# Editing a minibinder against a group-specific protein from the Bacillus cereus group

Target sequence: MERNVNLAGVLYKLIADYEAIYGEMIFKFRKDNDEFIYTDIDPRLLKLIGLKREQFVNRTPQEIFSRKETADKLFTIYKEAWGGGKVLYCIIDPLKNVYLISLQEKVKNDEVEEVHGHCIIITAEDNVLDMTEKIISFDYSDFSIELLCYLLLDAACE

Starting binder: METLEEVLSEYLTPEQVDKVISILADKQGDIEVVEDEVKVYLIFESKEDAIIYLSILIKYLKKRKQ

The predicted pose of the binder on its target:
Amino acid sequence: MERNVNLAGVLYKLIADYEAIYGEMIFKFRKDNDEFIYTDIDPRLLKLIGLKREQFVNRTPQEIFSRKETADKLFTIYKEAWGGGKVLYCIIDPLKNVYLISLQEKVKNDEVEEVHGHCIIITAEDNVLDMTEKIISFDYSDFSIELLCYLLLDAACE
Amino acid sequence: METLEEVLSEYLTPEQVDKVISILADKQGDIEVVEDEVKVYLIFESKEDAIIYLSILIKYLKKRKQ
């Protein structure tokens, strides 16, 4: 029996709804000699992360993110997206803002040229309420939410 | 501010609450969920970050209960 609503679908919808109201907020990267290098970023996203453009563009995740474990995970995520995988991810900043990112490969002449990260953010004051309201606004069963809780708990059990 | 234990107690027995807290206390890194060939990564650098993700979901379930 197929489910009517799933986590990936909910998260894609949240990004689409946010972008319909506020416009796209994108960062970009490309692969260069087994590294991923940021090539562009929306000025609004720069302000949120507290960096100047020259501190971000032409840098790797390893140069930007202070924790090696986080940078290594982002490398793995970017590698999957570069290989054509469909990827969504969340990351939390020191102010406890939740960032939700959808990675979209851009192809030219049948080869991946660039990956775009479509980003939305929830502030600390609103992160629980806003995300909860978006999830509630979808017409889906309580079973889907309970299953998500069990999947997250099961993943944490590794 | 509500603790995770207080939120969970609305849905779970004390034994189940202890199990959830124990599982979360030992986790760092990320949670990967694979669904319809889409991979969803929830990256966290602390137990508190993982609790934020779970608290969002549990508060939603709590509201739908009443």

All structures and effects on binding described here were computed, and none has been tested by experiment.

## K27Y+D49S

K27Y+D49S lowered predicted affinity relative to the parent, the best design so far. In the binder's second helix, Lys27 had hydrogen-bonded to the backbone of target Ala156 and Glu158; in its third, Asp49 had formed a salt bridge with target Lys96. The mutant could not be placed reliably on the target. Losing either charged side chain may have mattered, and both edits were dropped.

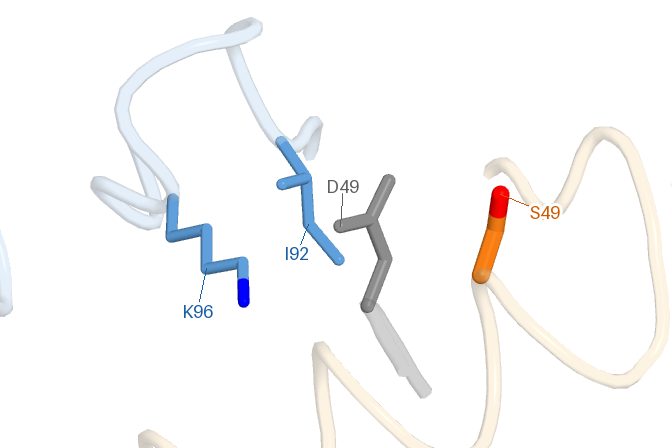
D49S beside target Ile92 and Lys96, with the old side chain gray, the new one orange and target residues blue. Only one of the repeated predictions is pictured each time, with dashes for its possible hydrogen bonds; the description keeps to bonds found in a majority of the models.

## A25E

With A25E, predicted affinity was about the same. Neither alanine nor glutamate at this second-helix position touched the target consistently, so the new charge had no partner. The binder shifted, its Leu57 left target Leu148, and the parent was retained.

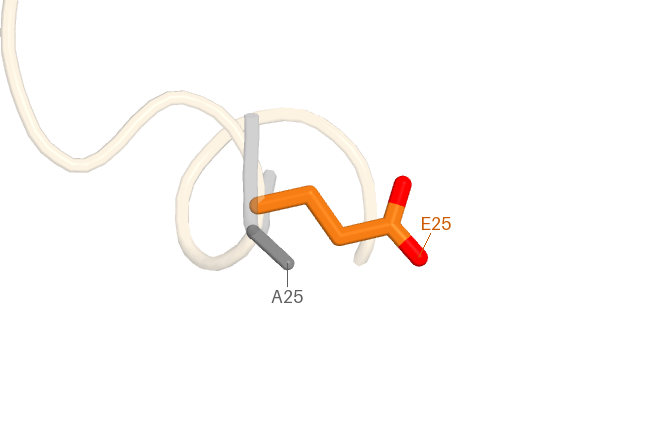
A25E, with the old binder laid onto the new pose and no target residue close enough to draw.

## I21L

The I21L mutant was about as likely to bind as the parent, by the model. Although the pose moved, this exchange of similar hydrophobic residues in the second helix neither made nor broke a steady contact at position 21. It was not kept.

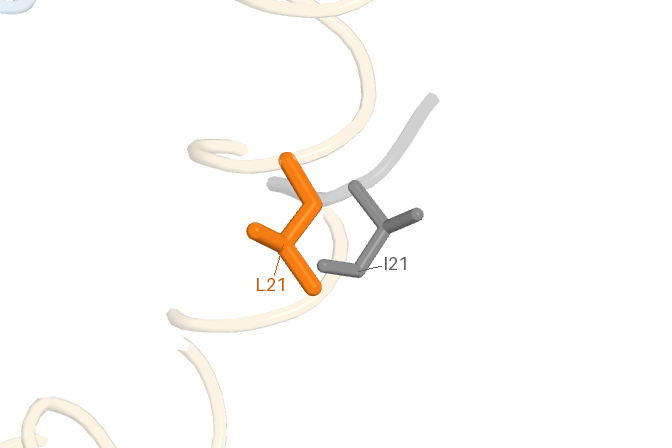
I21L, with no target residue close enough to draw.

## K27V+I52N

Predicted affinity decreased with K27V+I52N, and the mutant was discarded. Valine could not reproduce the side-chain hydrogen bonds of binder Lys27. Asparagine put a polar amide in the third helix where Ile52 had rested against target Ile92 and Lys96. Either loss was a plausible cause, but no dependable complex emerged.

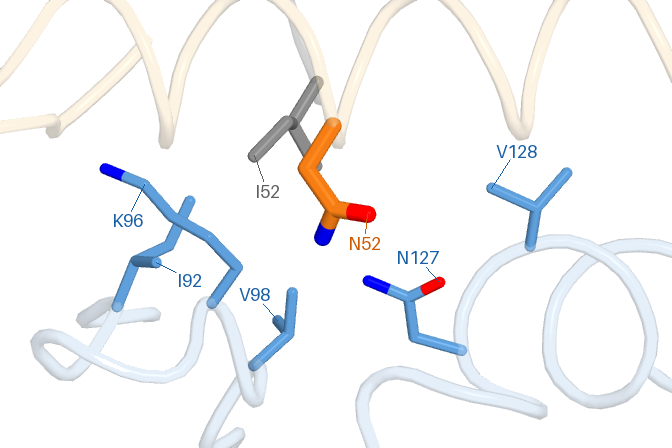
I52N near target Ile92, Lys96 and Val98, with the mutant laid onto the parent's pose.

## E45S

E45S left predicted affinity essentially unchanged. In a shifted pose, the shorter loop residue still touched target Arg67 but lacked the glutamate's hydrogen bond to target Thr70. That bond appeared dispensable, though removing it gave no reason to replace the parent.

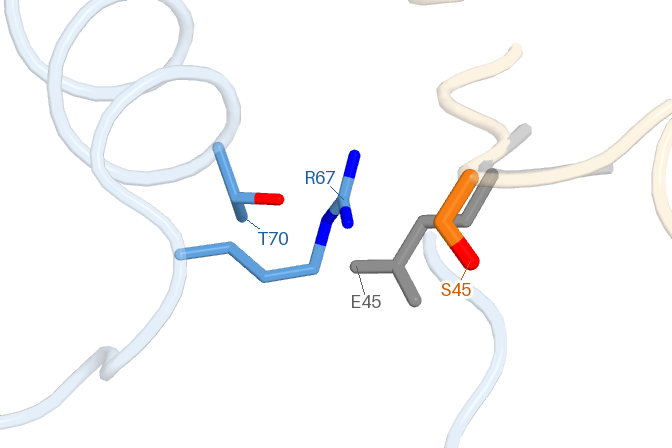
E45S beside target Arg67 and Thr70.

## Q28K+Y53E

By the model, Q28K+Y53E made binding neither more nor less likely. Binder position 28 had no steady contact before or after. In the third helix, Glu53 lost the tyrosine's hydrogen bond to the target Cys90 backbone and its contact with Val98, but lay against target Cys90, Ile91 and Ile92. New contacts elsewhere in the shifted pose may have compensated. The parent stayed.

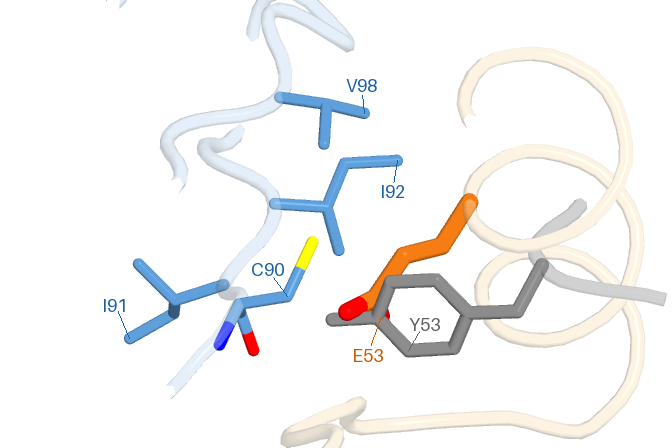
Y53E among target Cys90, Ile91, Ile92 and Val98.

## L54R+L57G

The L54R+L57G mutant was far less likely to bind, by the model, and was rejected. Both edits removed leucines from the binder's third helix: Leu57 had touched target Leu148, while Leu54 had no regular target partner. Glycine offers no side chain for packing and tends to destabilize helices, and arginine may have disturbed the binder's own core. Without a credible pose, both explanations remained conjecture.

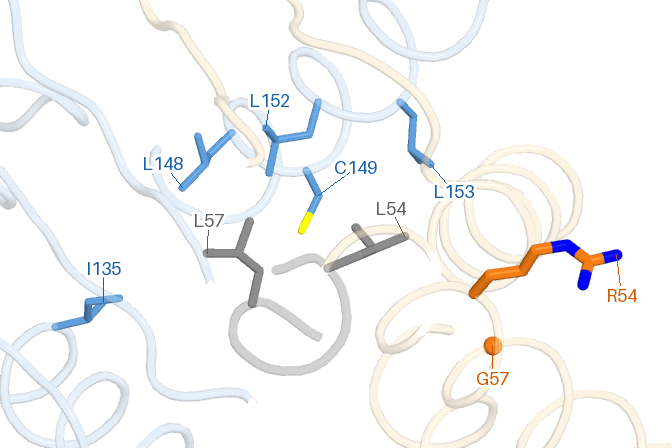
L54R+L57G near target Leu148, Leu152 and Leu153, with the mutant laid onto the parent's pose.

## L42Y

L42Y increased predicted affinity, and this mutant became the parent. Like leucine, the tyrosine just beyond the binder's strand lay against target Cys90, so that contact alone did not explain the gain. The larger ring may have helped reseat the binder: its Phe44 now reached target Ile92, Ile58 reached target Leu152, and Tyr60 reached target Lys13. Some contacts disappeared, including that of binder Ile52 with target Ile92.

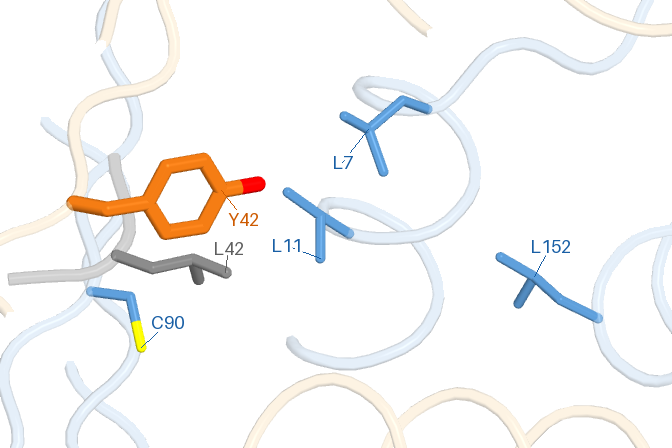
L42Y among target Leu7, Leu11, Cys90 and Leu152.

## Q28F+Y60M+K62R

Predicted affinity held roughly level with Q28F+Y60M+K62R, which was not adopted. Binder Tyr60 had lain along target Val10, Lys13, Leu14 and Asp17, hydrogen-bonding to Asp17 and the Lys13 backbone. Methionine, lacking the ring and hydroxyl, kept only Val10. Meanwhile, binder Phe28 gained contacts with target Leu7 and Val10, and binder Arg62 met target Ile145. Gains and losses may have cancelled.

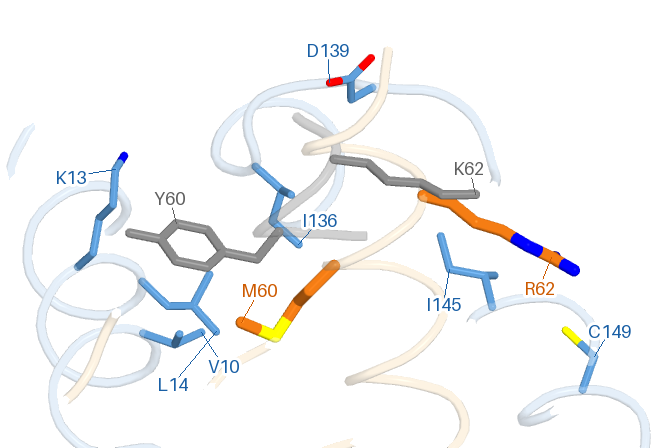
Y60M+K62R near target Val10, Lys13, Leu14 and Ile145.

## Y41V+L57K

For Y41V+L57K, predicted affinity was much lower, and no reliable pose was found. Tyr41, in the binder's strand, had covered target Ile77, Val87 and Tyr89 while pairing with the target backbone. Valine can still pair but covers much less surface. Lysine at binder position 57 introduced a charge where leucine had grazed target Leu7 and Leu11. Either could have been costly, and neither was kept.

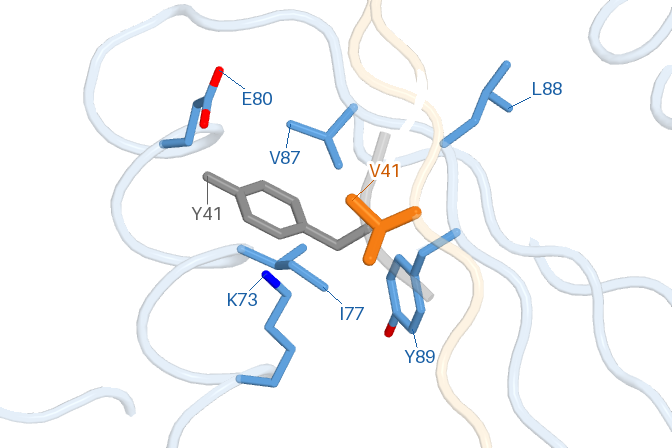
Y41V near target Ile77, Val87 and Tyr89, with the mutant laid onto the parent's pose.

## A25E+L57I

A25E+L57I raised predicted affinity and gave the next parent. In the shifted complex, binder Glu25 formed a salt bridge with target Arg3 and touched Val5. Binder Ile57 lightly brushed target Leu7, Val10, Leu11 and Leu14, a patch suited to a hydrophobic side chain, while binder Tyr42 left target Cys90. A25E had been neutral in the starting design, where it found no partner. The new pose may have made it useful, but its share of the gain was not isolated.

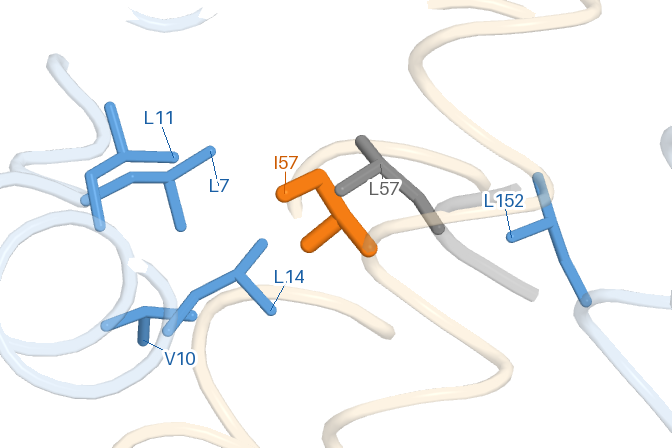
L57I near target Leu7, Val10, Leu11, Leu14 and Leu152.

## K27L+V38W

The model rated K27L+V38W more likely to bind, and both edits were carried forward. Binder Lys27 by now only grazed target Ala156, and leucine made no steady contact, so little was surrendered there. In the loop before the binder's strand, Trp38 kept the valine's contacts with target Tyr12, Lys86 and Leu88, gave up Ala8, and added Val87 and Ser102. Its broad ring was the likelier contributor, although the edits were not tested separately. The gain came despite binder Tyr41 and Ile43 losing their backbone hydrogen bonds to target Cys90.

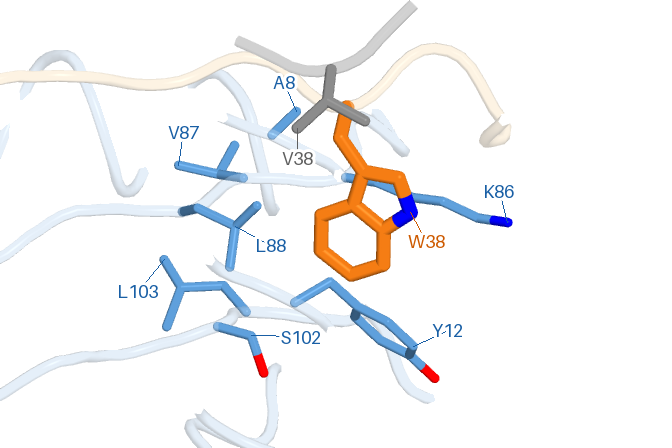
V38W among target Tyr12, Lys86, Val87, Leu88 and Ser102.

## L4Q+E35V+K39E

L4Q+E35V+K39E sharply decreased predicted affinity and was set aside. Lys39 in the binder's strand had formed a salt bridge with target Glu80, so glutamate would have replaced attraction with repulsion. In the binder's first helix, polar glutamine replaced a leucine that touched target Leu7; its loop residue Glu35 had only skimmed target Tyr12. The charge reversal was the most obvious suspect, but the combined mutant yielded no trustworthy complex to confirm it.

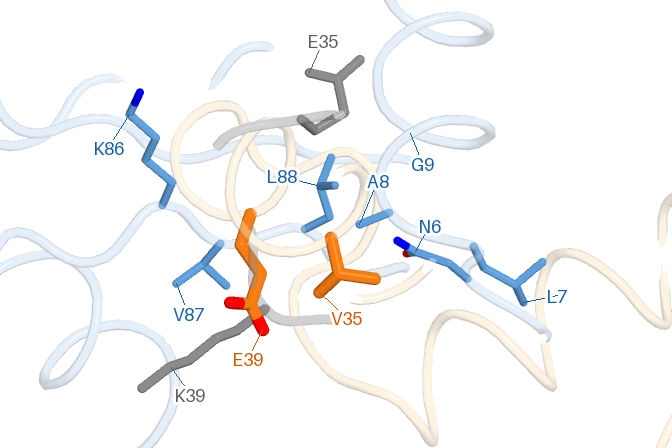
E35V+K39E near target Asn6, Leu7, Lys86 and Leu88, with the mutant laid onto the parent's pose.

## I21L+E45D+I56V

Predicted affinity was higher with I21L+E45D+I56V, which replaced the parent. All were conservative edits. Binder Leu21 kept target Arg3 but lost Val5; Asp45 kept the salt bridge that glutamate had by then formed with target Arg67 but lost Thr70; and Val56, like isoleucine, touched target Val98 and Ile122. These contacts did not explain the gain. It may have arisen elsewhere, as binder Gln28 gained a hydrogen bond to the target Asn4 backbone and a contact with Val5, and binder Tyr42 reached target Leu7.

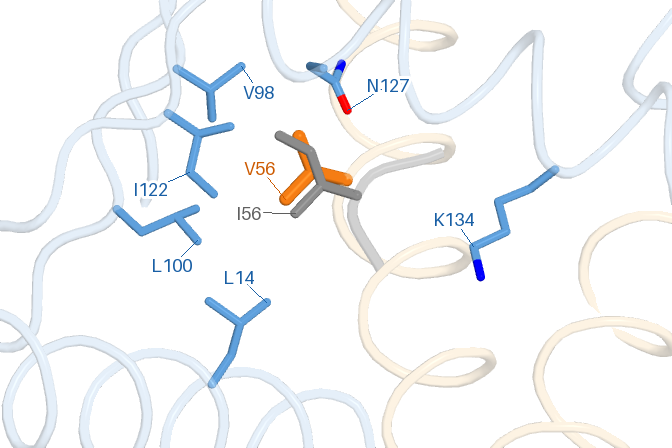
I56V near target Leu14, Val98, Leu100 and Ile122.

## K59L

K59L made binding less likely, by the model, and was not retained. Both side chains at this third-helix position touched target Met131, but leucine removed a positive charge near target Asp126 and Asp130, possibly weakening a general electrostatic attraction. Binder Gln28 also lost target Asn4 and Val5, and binder Tyr42 lost target Leu7.

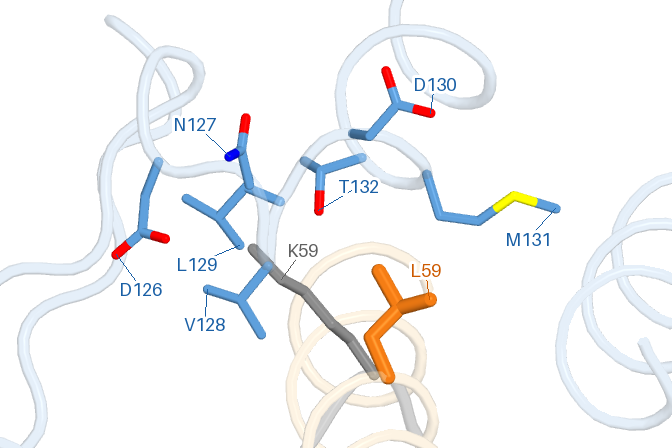
K59L near target Asp126, Asp130 and Met131.

## K47I

With K47I, predicted affinity fell, so the parent stood. Lys47, in the binder's third helix, had no steady target contact, and isoleucine only brushed target Tyr140. Backbone pairing with target Cys90 returned, but binder Tyr41, Tyr42 and Ile57 lost target Glu80, Leu7 and Leu11, respectively. That trade may have been unfavorable, though the contacts did not reveal how the edit caused it.

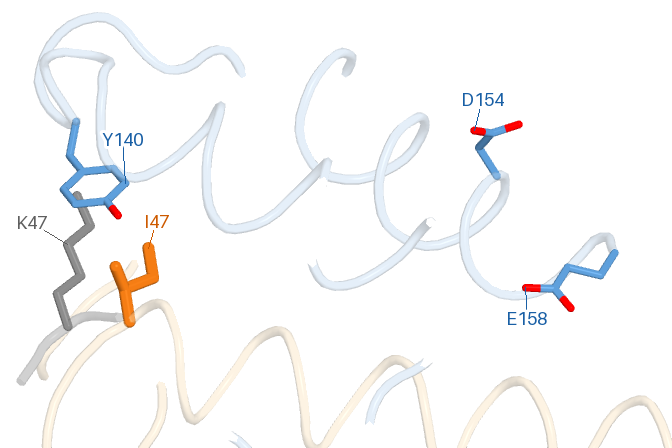
K47I near target Tyr140, Asp154 and Glu158.

## E32D+Y42L+K47I

The E32D+Y42L+K47I mutant had lower predicted affinity and was discarded. In the binder's loops, Asp32 gained a backbone hydrogen bond to target Asn6, and the restored Leu42 touched target Cys90 instead of Leu7. Binder Ile47 again just grazed target Tyr140, while binder Val40 and Ile57 both lost target Leu11. Because K47I was unfavorable alone, the decrease could not be assigned to reverting position 42.

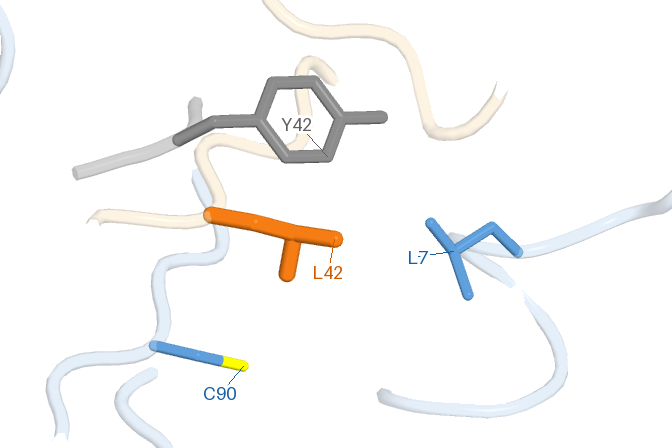
Y42L beside target Leu7 and Cys90.

## S55A

S55A decreased predicted affinity and was not kept. In the binder's third helix, serine had lightly touched target Asn127 and Met131, whereas alanine just reached Val128. Such faint contacts did not explain the result. Binder Leu24 and Gln28 lost target Val5, and Gln28 lost its hydrogen bond to target Asn4, suggesting an indirect effect.

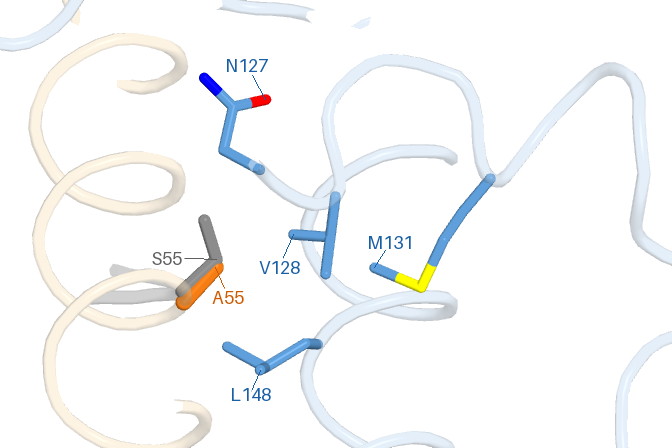
S55A near target Asn127, Val128 and Met131.

## The final design

The best design carried I21L+A25E+K27L+V38W+L42Y+E45D+I56V+L57I. By the model, it was far more likely to bind than the starting binder, and its interface was predicted with confidence.

Final binder: METLEEVLSEYLTPEQVDKVLSILEDLQGDIEVVEDEWKVYYIFDSKEDAIIYLSVIIKYLKKRKQ

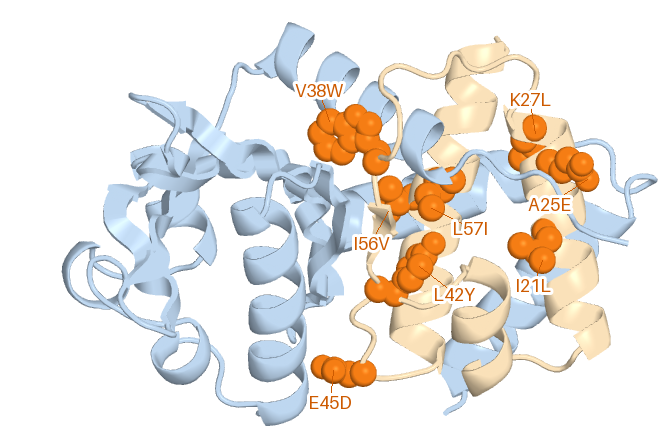
The final complex, with the target pale blue, the binder pale orange and side chains that differ from the start as orange spheres.

## What the predictions favored

The predictions favored a binder strand paired through Lys39 and Tyr41 with the backbone of target Lys86 and Leu88, surrounded by hydrophobic side chains. Binder Trp38 spread across target Tyr12, Leu88 and Ser102; Val40 met target Leu7, Ala8, Leu11 and Leu88; and Tyr41 and Ile43 covered target Ile77. Tyrosine was preferred to leucine at binder position 42. In the third helix, aliphatic residues at 56 and 57 suited target Val98, Ile122 and Leu11, while Tyr60 reached target Asp17, although methionine was tolerated there alongside other edits.

Complementary charges bordered this surface. The favored design placed binder Asp18 and Glu25 at target Arg3, Asp45 at target Arg67, Asp49 at target Lys96, Lys39 at target Glu80 and Lys63 at target Asp130. Binder Gln28 supplied hydrogen bonds to the backbone of target Asn4 and Asn6.

The clearest things to avoid were K47I, K59L and S55A, each of which lowered predicted affinity alone despite little direct change in contact. The largest predicted losses came from combined edits, so their warnings were less specific: they argued against glycine or lysine at binder position 57, a small side chain at 41, and an acidic residue at 39 facing target Glu80.